Researcher: The target is a PadR family transcriptional regulator from Gemmatimonadota: MKPHWFFILLSVSAAPRYGTAIQDDVRELSGGGVRLWPATLYGSIEQLVEQGWLEEVAEDKRPRGISGPERFYRATRAGRLALEREAARLDSLARVARTRLAVGGA

The starting binder is a nanobody, numbered sequentially along its chain: EVQLVESGGGLVQPGGSLRLSCAASGFTFRDYSMAWFRQAPGKEREFVAESYRGRRPYYGASVVGRFTMSRDDSKNTVYLQMNSLRAEDTAVYYCAAFDTESPYTSDIYWGQGTLVTVSS

A model of the two together, with the target as the first chain:
């Protein structure tokens, strides 16, 4: 999974998000290491929708209190499964790294 | 070697106009996203505008309707037309470039900046 796709899926996993909210979440979740400018953001969203991992929320199912031209996105079932698989892979790699760094006793 | 060179900054009165330019070299210009950012004293760098082929330019909320970004692939140059300037537009303006397939902050190319001062 592309690293910025991981952060997009993570951003929308708690609730549907619109584009600028996804930008903010990705910046925060990555510790500032990943920023999605509009072209990258919307290009990545299009790729994730084509992949079947992301979908646009129907107008009648938007979060309450938010109206206007904003397009909202959520993870599909397949997208949530892909996020879970990637999270498990990253957790396994982190465990290996911590084990190897602990060999020296510090 | 990647180079981004901004020009066109200066002193202008409120309500006035300026046109910034950014000449790029060292990469395949048409394949990169080009953007303008600005940084006022004591503030974080703020997104101003982005241009990428096949998409309409995108603008920050503080400048939409007043600024127009354009791109000339034959000259490897982007422009920022700034109209109806206000004192709060005073900042160093930076040109930036990155590959939309590698959206890491460490992979962004930055110019040296050009100062815009809006003062009566």
């Amino acid at each position: 999974m592309k690293p910025h796709w991981f952060f997009i899926l993570l951003s929308v996993s708690a609730a549907p998000r619109y584009g600028t909210a996804i930008q903010d979440d990705v910046r925060e979740l990555s510790g500032g290491g990943v920023r999605l400018w509009p072209a990258t953001l919307y290009g990545s969203i299009e790729q994730l929708v084509e992949q079947g991992w992301l979908e646009e929320v129907a107008e009648d199912k938007r979060p309450r209190g938010i109206s206007g031209p904003e397009r909202f996105y959520r993870a599909t079932r397949a997208g949530r499964l892909a996020l879970e698989r990637e999270a498990a892979r990253l957790d396994s790699l982190a465990r290996v790294a911590r084990t190897r760094l602990a060999v020296g006793g510090a | 070697e990647v180079q981004l060179v901004e020009s066109g900054g200066g002193l202008v009165q409120p309500g006035g106009s300026l046109r910034l330019s950014c000449a790029a070299s060292g990469f395949t210009f048409r394949d990169y996203s080009m953007a303008w950012f600005r940084q006022a004293p004591g503030k974080e760098r703020e997104f101003v505008a982005e241009s990428y082929r096949g998409r309409r330019p995108y603008y920050g909320a503080s400048v939409v309707g007043r600024f127009t970004m354009s791109r000339d692939d034959s000259k490897n140059t982007v422009y920022l037309q700034m109209n109806s300037l206000r004192a709060e537009d005073t900042a160093v303006y930076y040109c930036a470039a990155f590959d939309t397939e590698s959206p890491y902050t460490s992979d962004i190319y930055w110019g040296q900046g050009t100062l815009v001062t809006v003062s009566s």

Where do they meet?

Modeller: The site spans the target's K2 to H4, its G32 to W37 loop, and the helix from P38 to Q47. Binder framework and CDR residues surround the target's W37, CDR2 faces the helix, and CDR3 follows the loop. All structures and outcomes here come from computer prediction, with nothing measured in an assay.

Researcher: What do T100I and P103G in CDR3 do?

Modeller: The predicted effect is positive, and this variant becomes the working design. Where threonine only grazed the target, the larger, nonpolar I100 packs on its T40. G103 gives up proline's packing on target H4 but keeps the backbone hydrogen bond to R35. Binder E101 also gains a hydrogen bond to target Q47. Either replacement could be responsible.

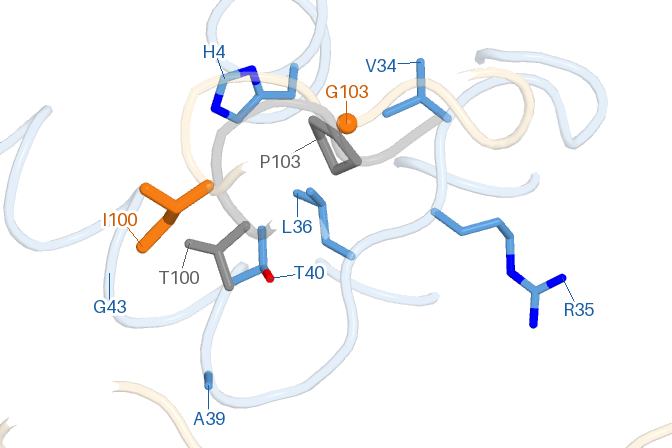
P103G and T100I near target H4, R35 and T40, with old side chains gray, new ones orange and target residues blue. In every panel, a dashed line is a polar contact in that particular model; the text follows the consensus of the predictions, so the two can differ.

Researcher: What about Y52R, R55Y and Y58H in CDR2, with S102L in CDR3?

Modeller: They are predicted to diminish binding sharply. No reliable pose emerges. Tyrosine cannot reproduce R55's salt bridge with target E46, and Y58 had packed on target P38, A39 and Y42, so several losses may contribute.

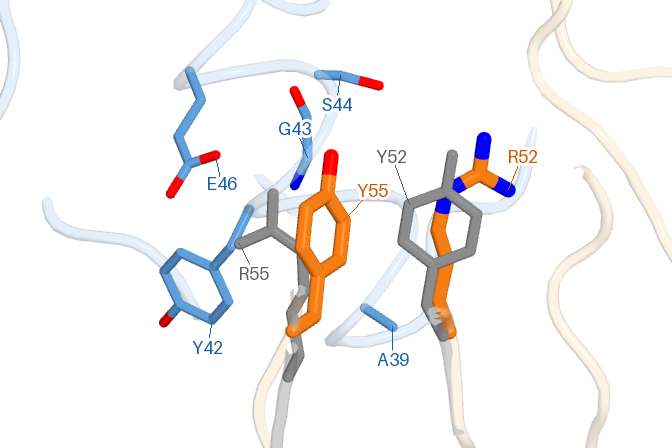
R55Y and Y52R overlaid on the earlier pose near target A39, Y42 and E46.

Researcher: And E50K in CDR2 with Y104F in CDR3?

Modeller: The predicted effect is strongly negative, and the binder's placement is uncertain. E50 accepted a hydrogen bond from the backbone of target A39, which lysine's side chain cannot do. That seems the likelier cause, since F104 retains the ring that lay against target P3 and V34, but neither change is isolated.

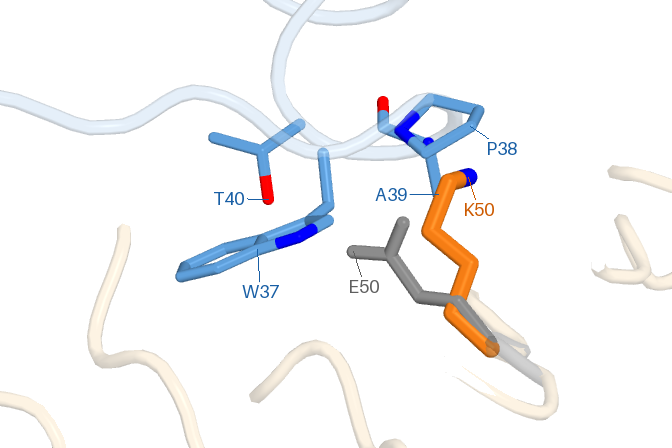
E50K overlaid on the earlier pose near target W37, P38 and A39.

Researcher: Suppose CDR3 takes E101D, S102N, G103S and Y104V.

Modeller: Predicted binding diminishes. The shorter D101 keeps the salt bridge to target K2 but loses Q47, while V104 holds target P3 without V34. N102 finds no steady partner. Binder positions 103 and 105 lose their backbone hydrogen bonds to the target loop, suggesting that CDR3 fits it less closely.

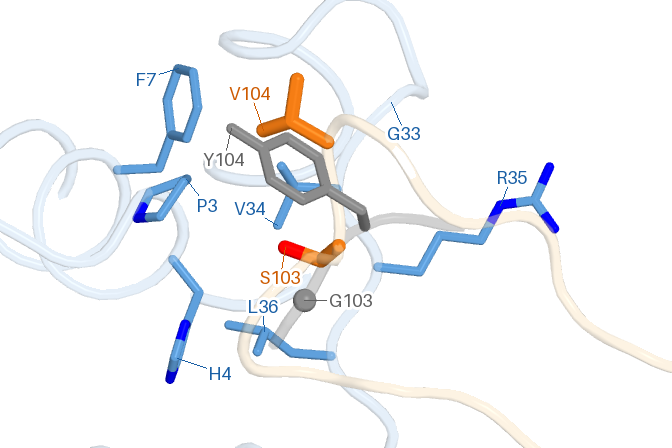
G103S and Y104V near target P3, V34 and R35.

Researcher: How does R55K with G103Q fare?

Modeller: Much worse in the prediction, which yields no trustworthy pose. Lysine keeps the positive charge facing target E46 but lacks arginine's reach and forked hydrogen-bonding group. Glutamine adds bulk where G103 bonded to target R35. Either might disturb the fit.

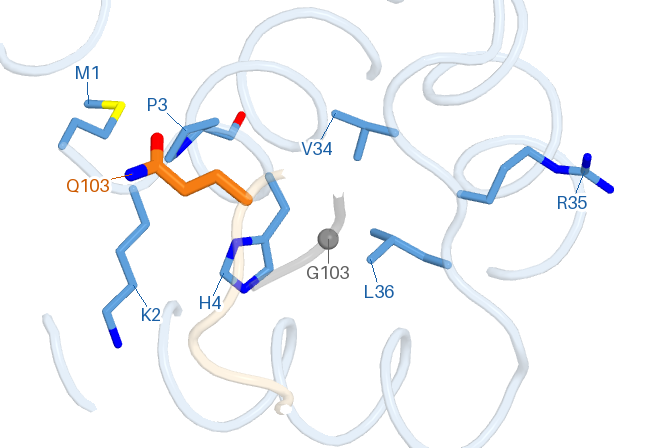
G103Q overlaid on the earlier pose near target H4, V34 and R35.

Researcher: What follows from F98T and E101L in CDR3?

Modeller: The predicted effect is negative. T98 still packs on target W37, but leucine can form neither E101's salt bridge with target K2 nor its hydrogen bond to Q47. Those polar losses are a plausible explanation.

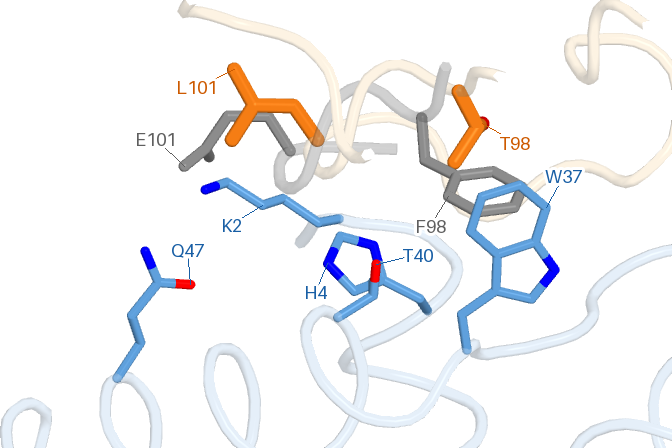
E101L and F98T near target K2, W37 and Q47.

Researcher: And G54E with Y58W in CDR2?

Modeller: This pair is predicted to boost binding and is carried forward. Position 54 has no steady target contact before or after. W58 packs on target P38 and A39, though tyrosine's contact with Y42 drops out here, and binder Y52 and I100 settle against A39. The broader ring may suit this nonpolar patch, but an indirect contribution from E54 remains possible.

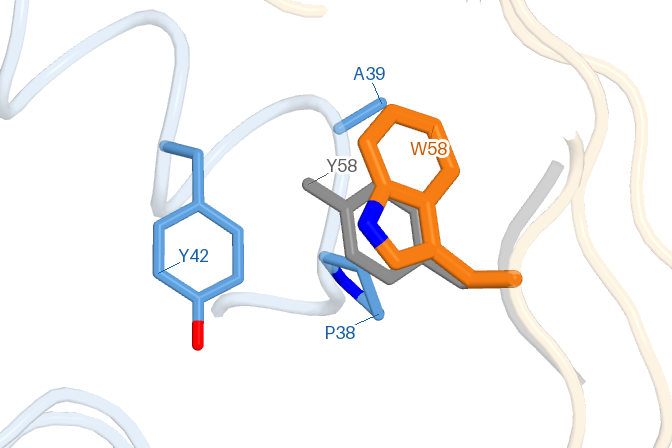
Y58W near target P38, A39 and Y42.

Researcher: What happens with W58Y and, in CDR3, S106N?

Modeller: Predicted binding falls steeply. The pose shifts, with Y58 on target P38, A39 and Y42, and the previously idle position 106 hydrogen bonding to target G33 and R35. Meanwhile binder G103 loses its bond to R35, and E101 its bond to Q47. The new contacts apparently fail to compensate for the rearrangement.

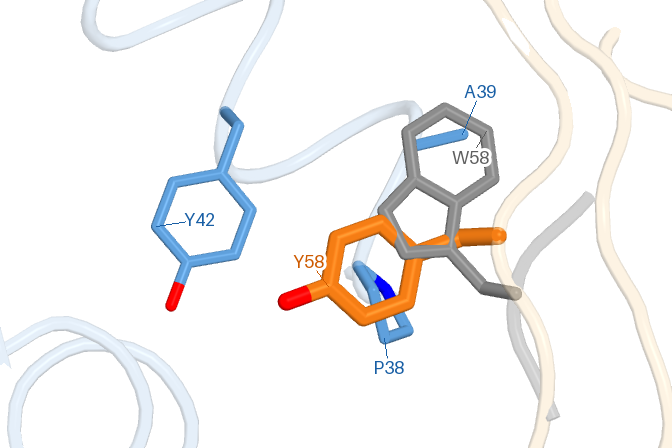
W58Y beside target P38, A39 and Y42.

Researcher: Consider Y32R in CDR1, with F98L, I100V and T105V in CDR3.

Modeller: The predicted effect is positive, making this the working design. L98 takes over phenylalanine's packing on target W37. V105 loses threonine's side-chain hydrogen bonds but retains the backbone bond to target G33 and packing on G33 and R35. V100 only brushes target A39 and T40, and binder position 32 still has no steady contact. These contacts do not explain the gain.

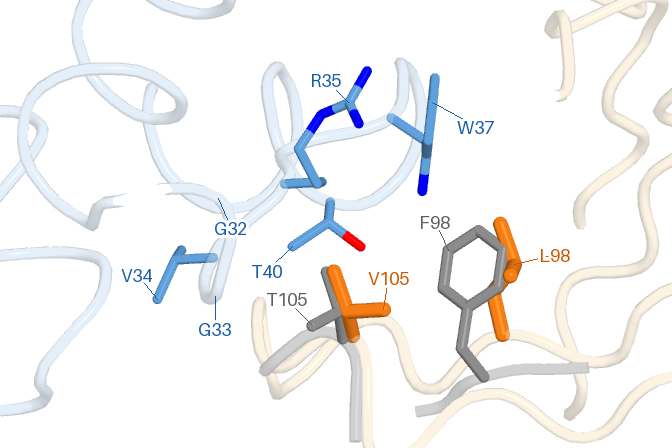
T105V and F98L near target G33, R35 and W37.

Researcher: What of E50D, R55L, V100I and S102G?

Modeller: They are predicted to diminish binding greatly, leaving no dependable pose. Aspartate may be too short to reach the backbone of target A39, and leucine cannot pair with target E46. I100 is a weaker suspect, having appeared in earlier working designs.

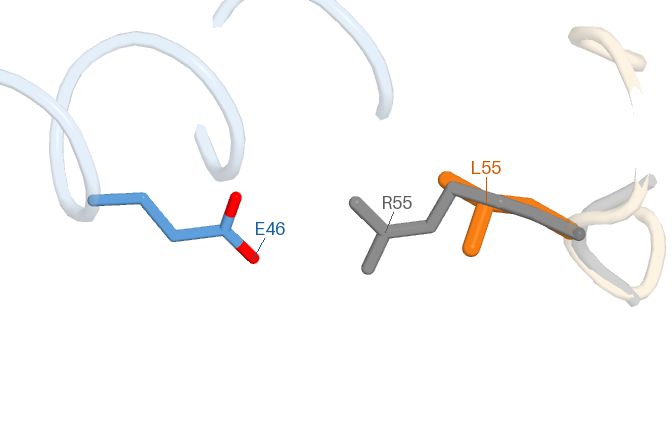
R55L overlaid on the earlier pose near target E46.

Researcher: And S33I in CDR1 with Y104V?

Modeller: The predicted effect is strongly negative, and the binding arrangement is unresolved. Isoleucine might crowd target A39, which serine just grazed, while valine offers less surface than Y104 for covering target P3 and V34.

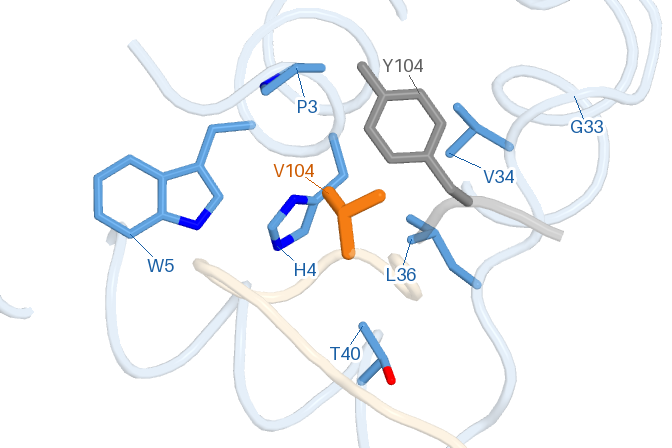
Y104V overlaid on the earlier pose near target P3 and V34.

Researcher: How about E50M with Y104A?

Modeller: A large drop in binding is predicted. The binder shifts, and M50 rests on target Y42 instead of hydrogen bonding to A39. A104 has no steady contact, and binder F47 and W58 leave target W37 and P38, respectively. Removing both a polar anchor and an aromatic one may let the interface slide.

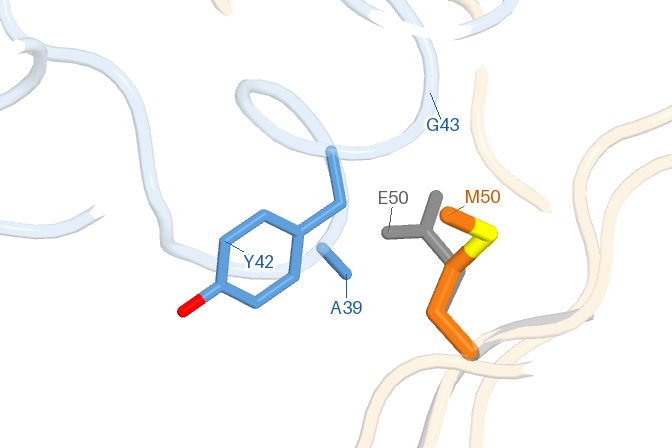
E50M near target A39 and Y42, with the old binder overlaid on the new pose.

Researcher: What do W58Q and L98Y do?

Modeller: They diminish predicted binding. Y98 maintains contact with target W37. However, W58 covers target P38, A39 and Y42 in the current working design, whereas Q58 reaches only P38. A flexible, polar side chain probably covers that patch less well than a ring.

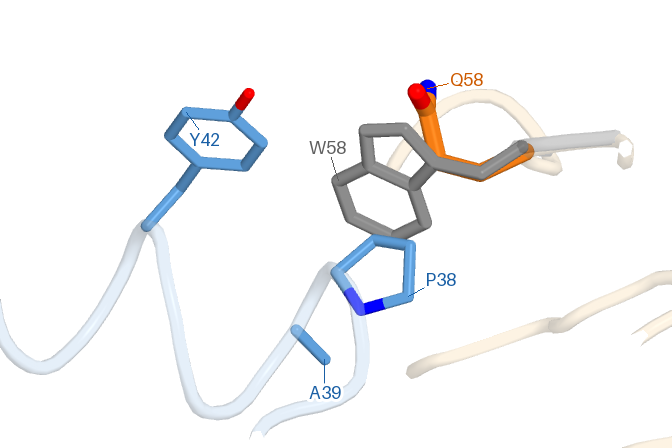
W58Q near target P38, A39 and Y42.

Researcher: And E50I with Y104H?

Modeller: The predicted effect is heavily negative, with no convincing placement of the binder. Isoleucine's side chain cannot hydrogen bond to target A39, and histidine brings a smaller, more polar ring to target P3 and V34. Both could matter.

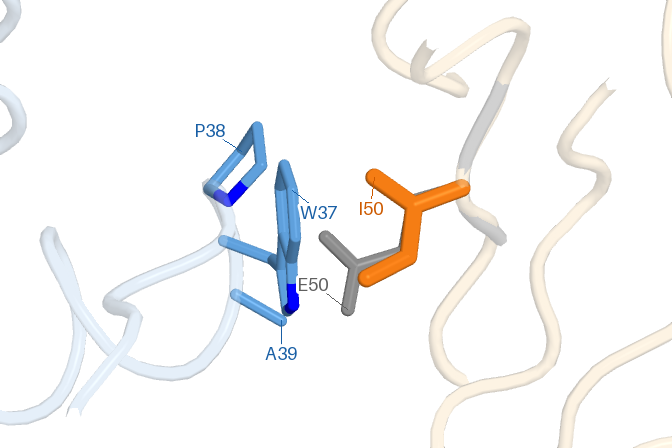
E50I overlaid on the earlier pose near target W37, P38 and A39.

Researcher: What about L98I and V105L?

Modeller: The predicted effect is essentially neutral, so the working design stays. I98 still packs on target W37. L105 preserves the backbone bond to target G33 and packing on R35, though it no longer packs on G33. Both positions seem to tolerate similar aliphatic side chains.

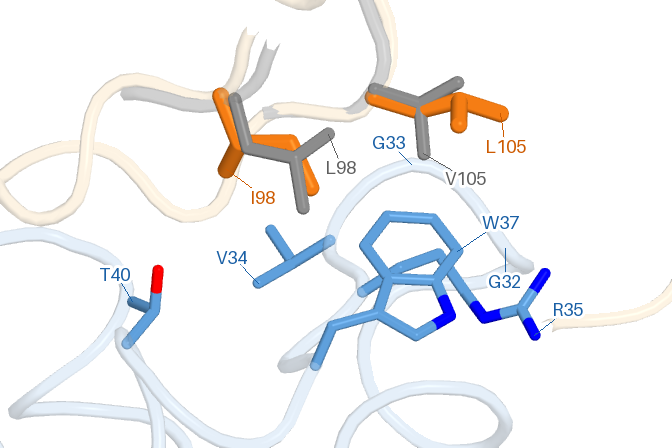
V105L and L98I near target G33, R35 and W37.

Researcher: Suppose the replacements are V100K and G103Y.

Modeller: Binding is predicted to diminish substantially. K100, like valine, only skims the target helix. Y103 keeps the backbone bond to target R35 and adds packing on H4, but binder E101 loses target K2, and Y104 loses target P3. The added bulk may displace these neighbours, and the new positive charge could also interfere.

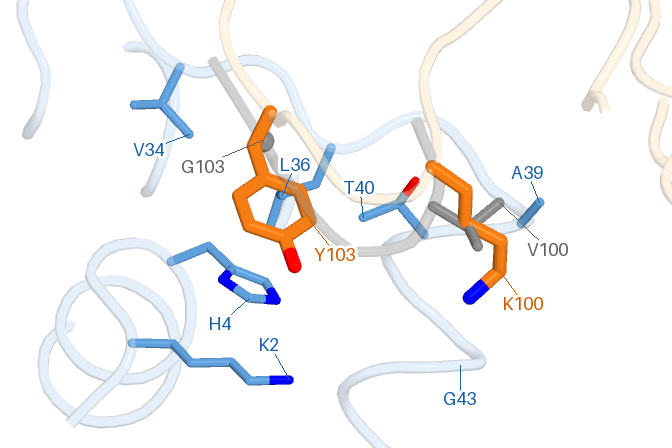
G103Y and V100K near target K2, H4 and T40.

Researcher: How do G103T and V105E compare?

Modeller: Their predicted effect is negative. T103 packs on target H4 and V34 but loses the backbone bond to R35. E105 gives up valine's hold on the target loop, forming no salt bridge with R35 despite its charge. Binder Y104 also leaves target P3 and V34, suggesting a broader loosening.

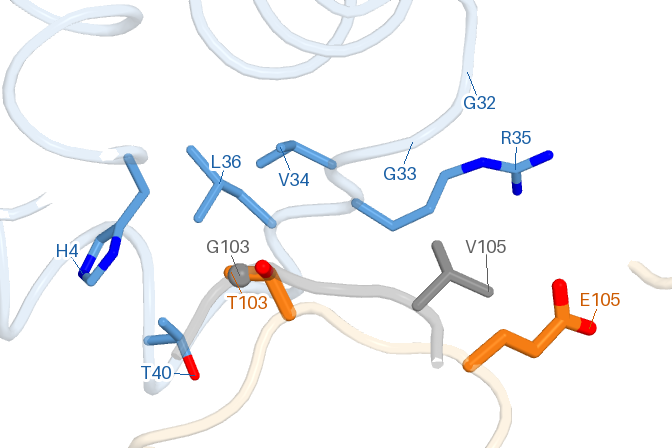
G103T and V105E near target H4, G33, V34 and R35.

Researcher: And V100E, E101D, G103I and Y104G?

Modeller: Predicted binding is far weaker. E100 just grazes target T40, and D101 holds neither K2 nor Q47. I103 meets target P3, while G104 has no side chain to replace tyrosine's packing. The backbone bonds to target R35 and G33 both disappear, so CDR3 seems to lose much of its grip.

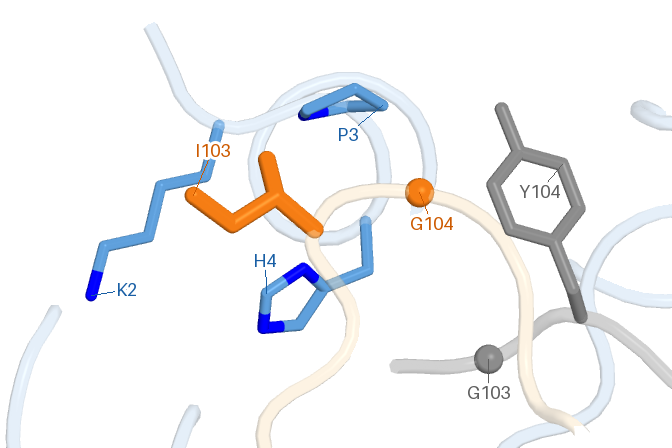
G103I and Y104G near target K2, P3 and H4, with the old binder overlaid on the new pose.

Researcher: Which design is best overall?

Modeller: The one carrying Y32R, G54E, Y58W, F98L, T100V, P103G and T105V. Its predicted binding is far better than the starting design's, although confidence in the interface is moderate.

Its sequence is: EVQLVESGGGLVQPGGSLRLSCAASGFTFRDRSMAWFRQAPGKEREFVAESYRERRPWYGASVVGRFTMSRDDSKNTVYLQMNSLRAEDTAVYYCAALDVESGYVSDIYWGQGTLVTVSS

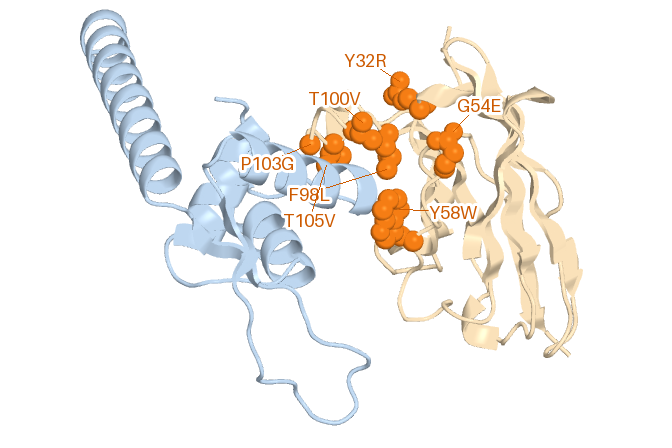
The final complex, with the target pale blue, the binder pale orange and side chains that differ from the start as orange spheres.

Researcher: So what does this target want from a binder?

Modeller: The predictions favor nonpolar packing on its W37, supplied by binder F37, F47 and leucine or isoleucine at 98. They favor aromatic binder residues over its other exposed patches: Y52 on A39, W58 on P38, A39 and Y42, and Y104 on P3 and V34.

The favored polar anchors are binder E50 for the target's A39 backbone, R55 for its E46, and E101 for its K2 and Q47. Glycine at binder position 103 and valine or leucine at 105 suit backbone pairing with target R35 and G33.

Because replacements come in groups, these individual preferences are inferences. Still, the predictions argue against shortening or neutralizing the charged anchors, giving up the ring at binder position 58, replacing Y104 or G103, or putting charge at 100 or 105.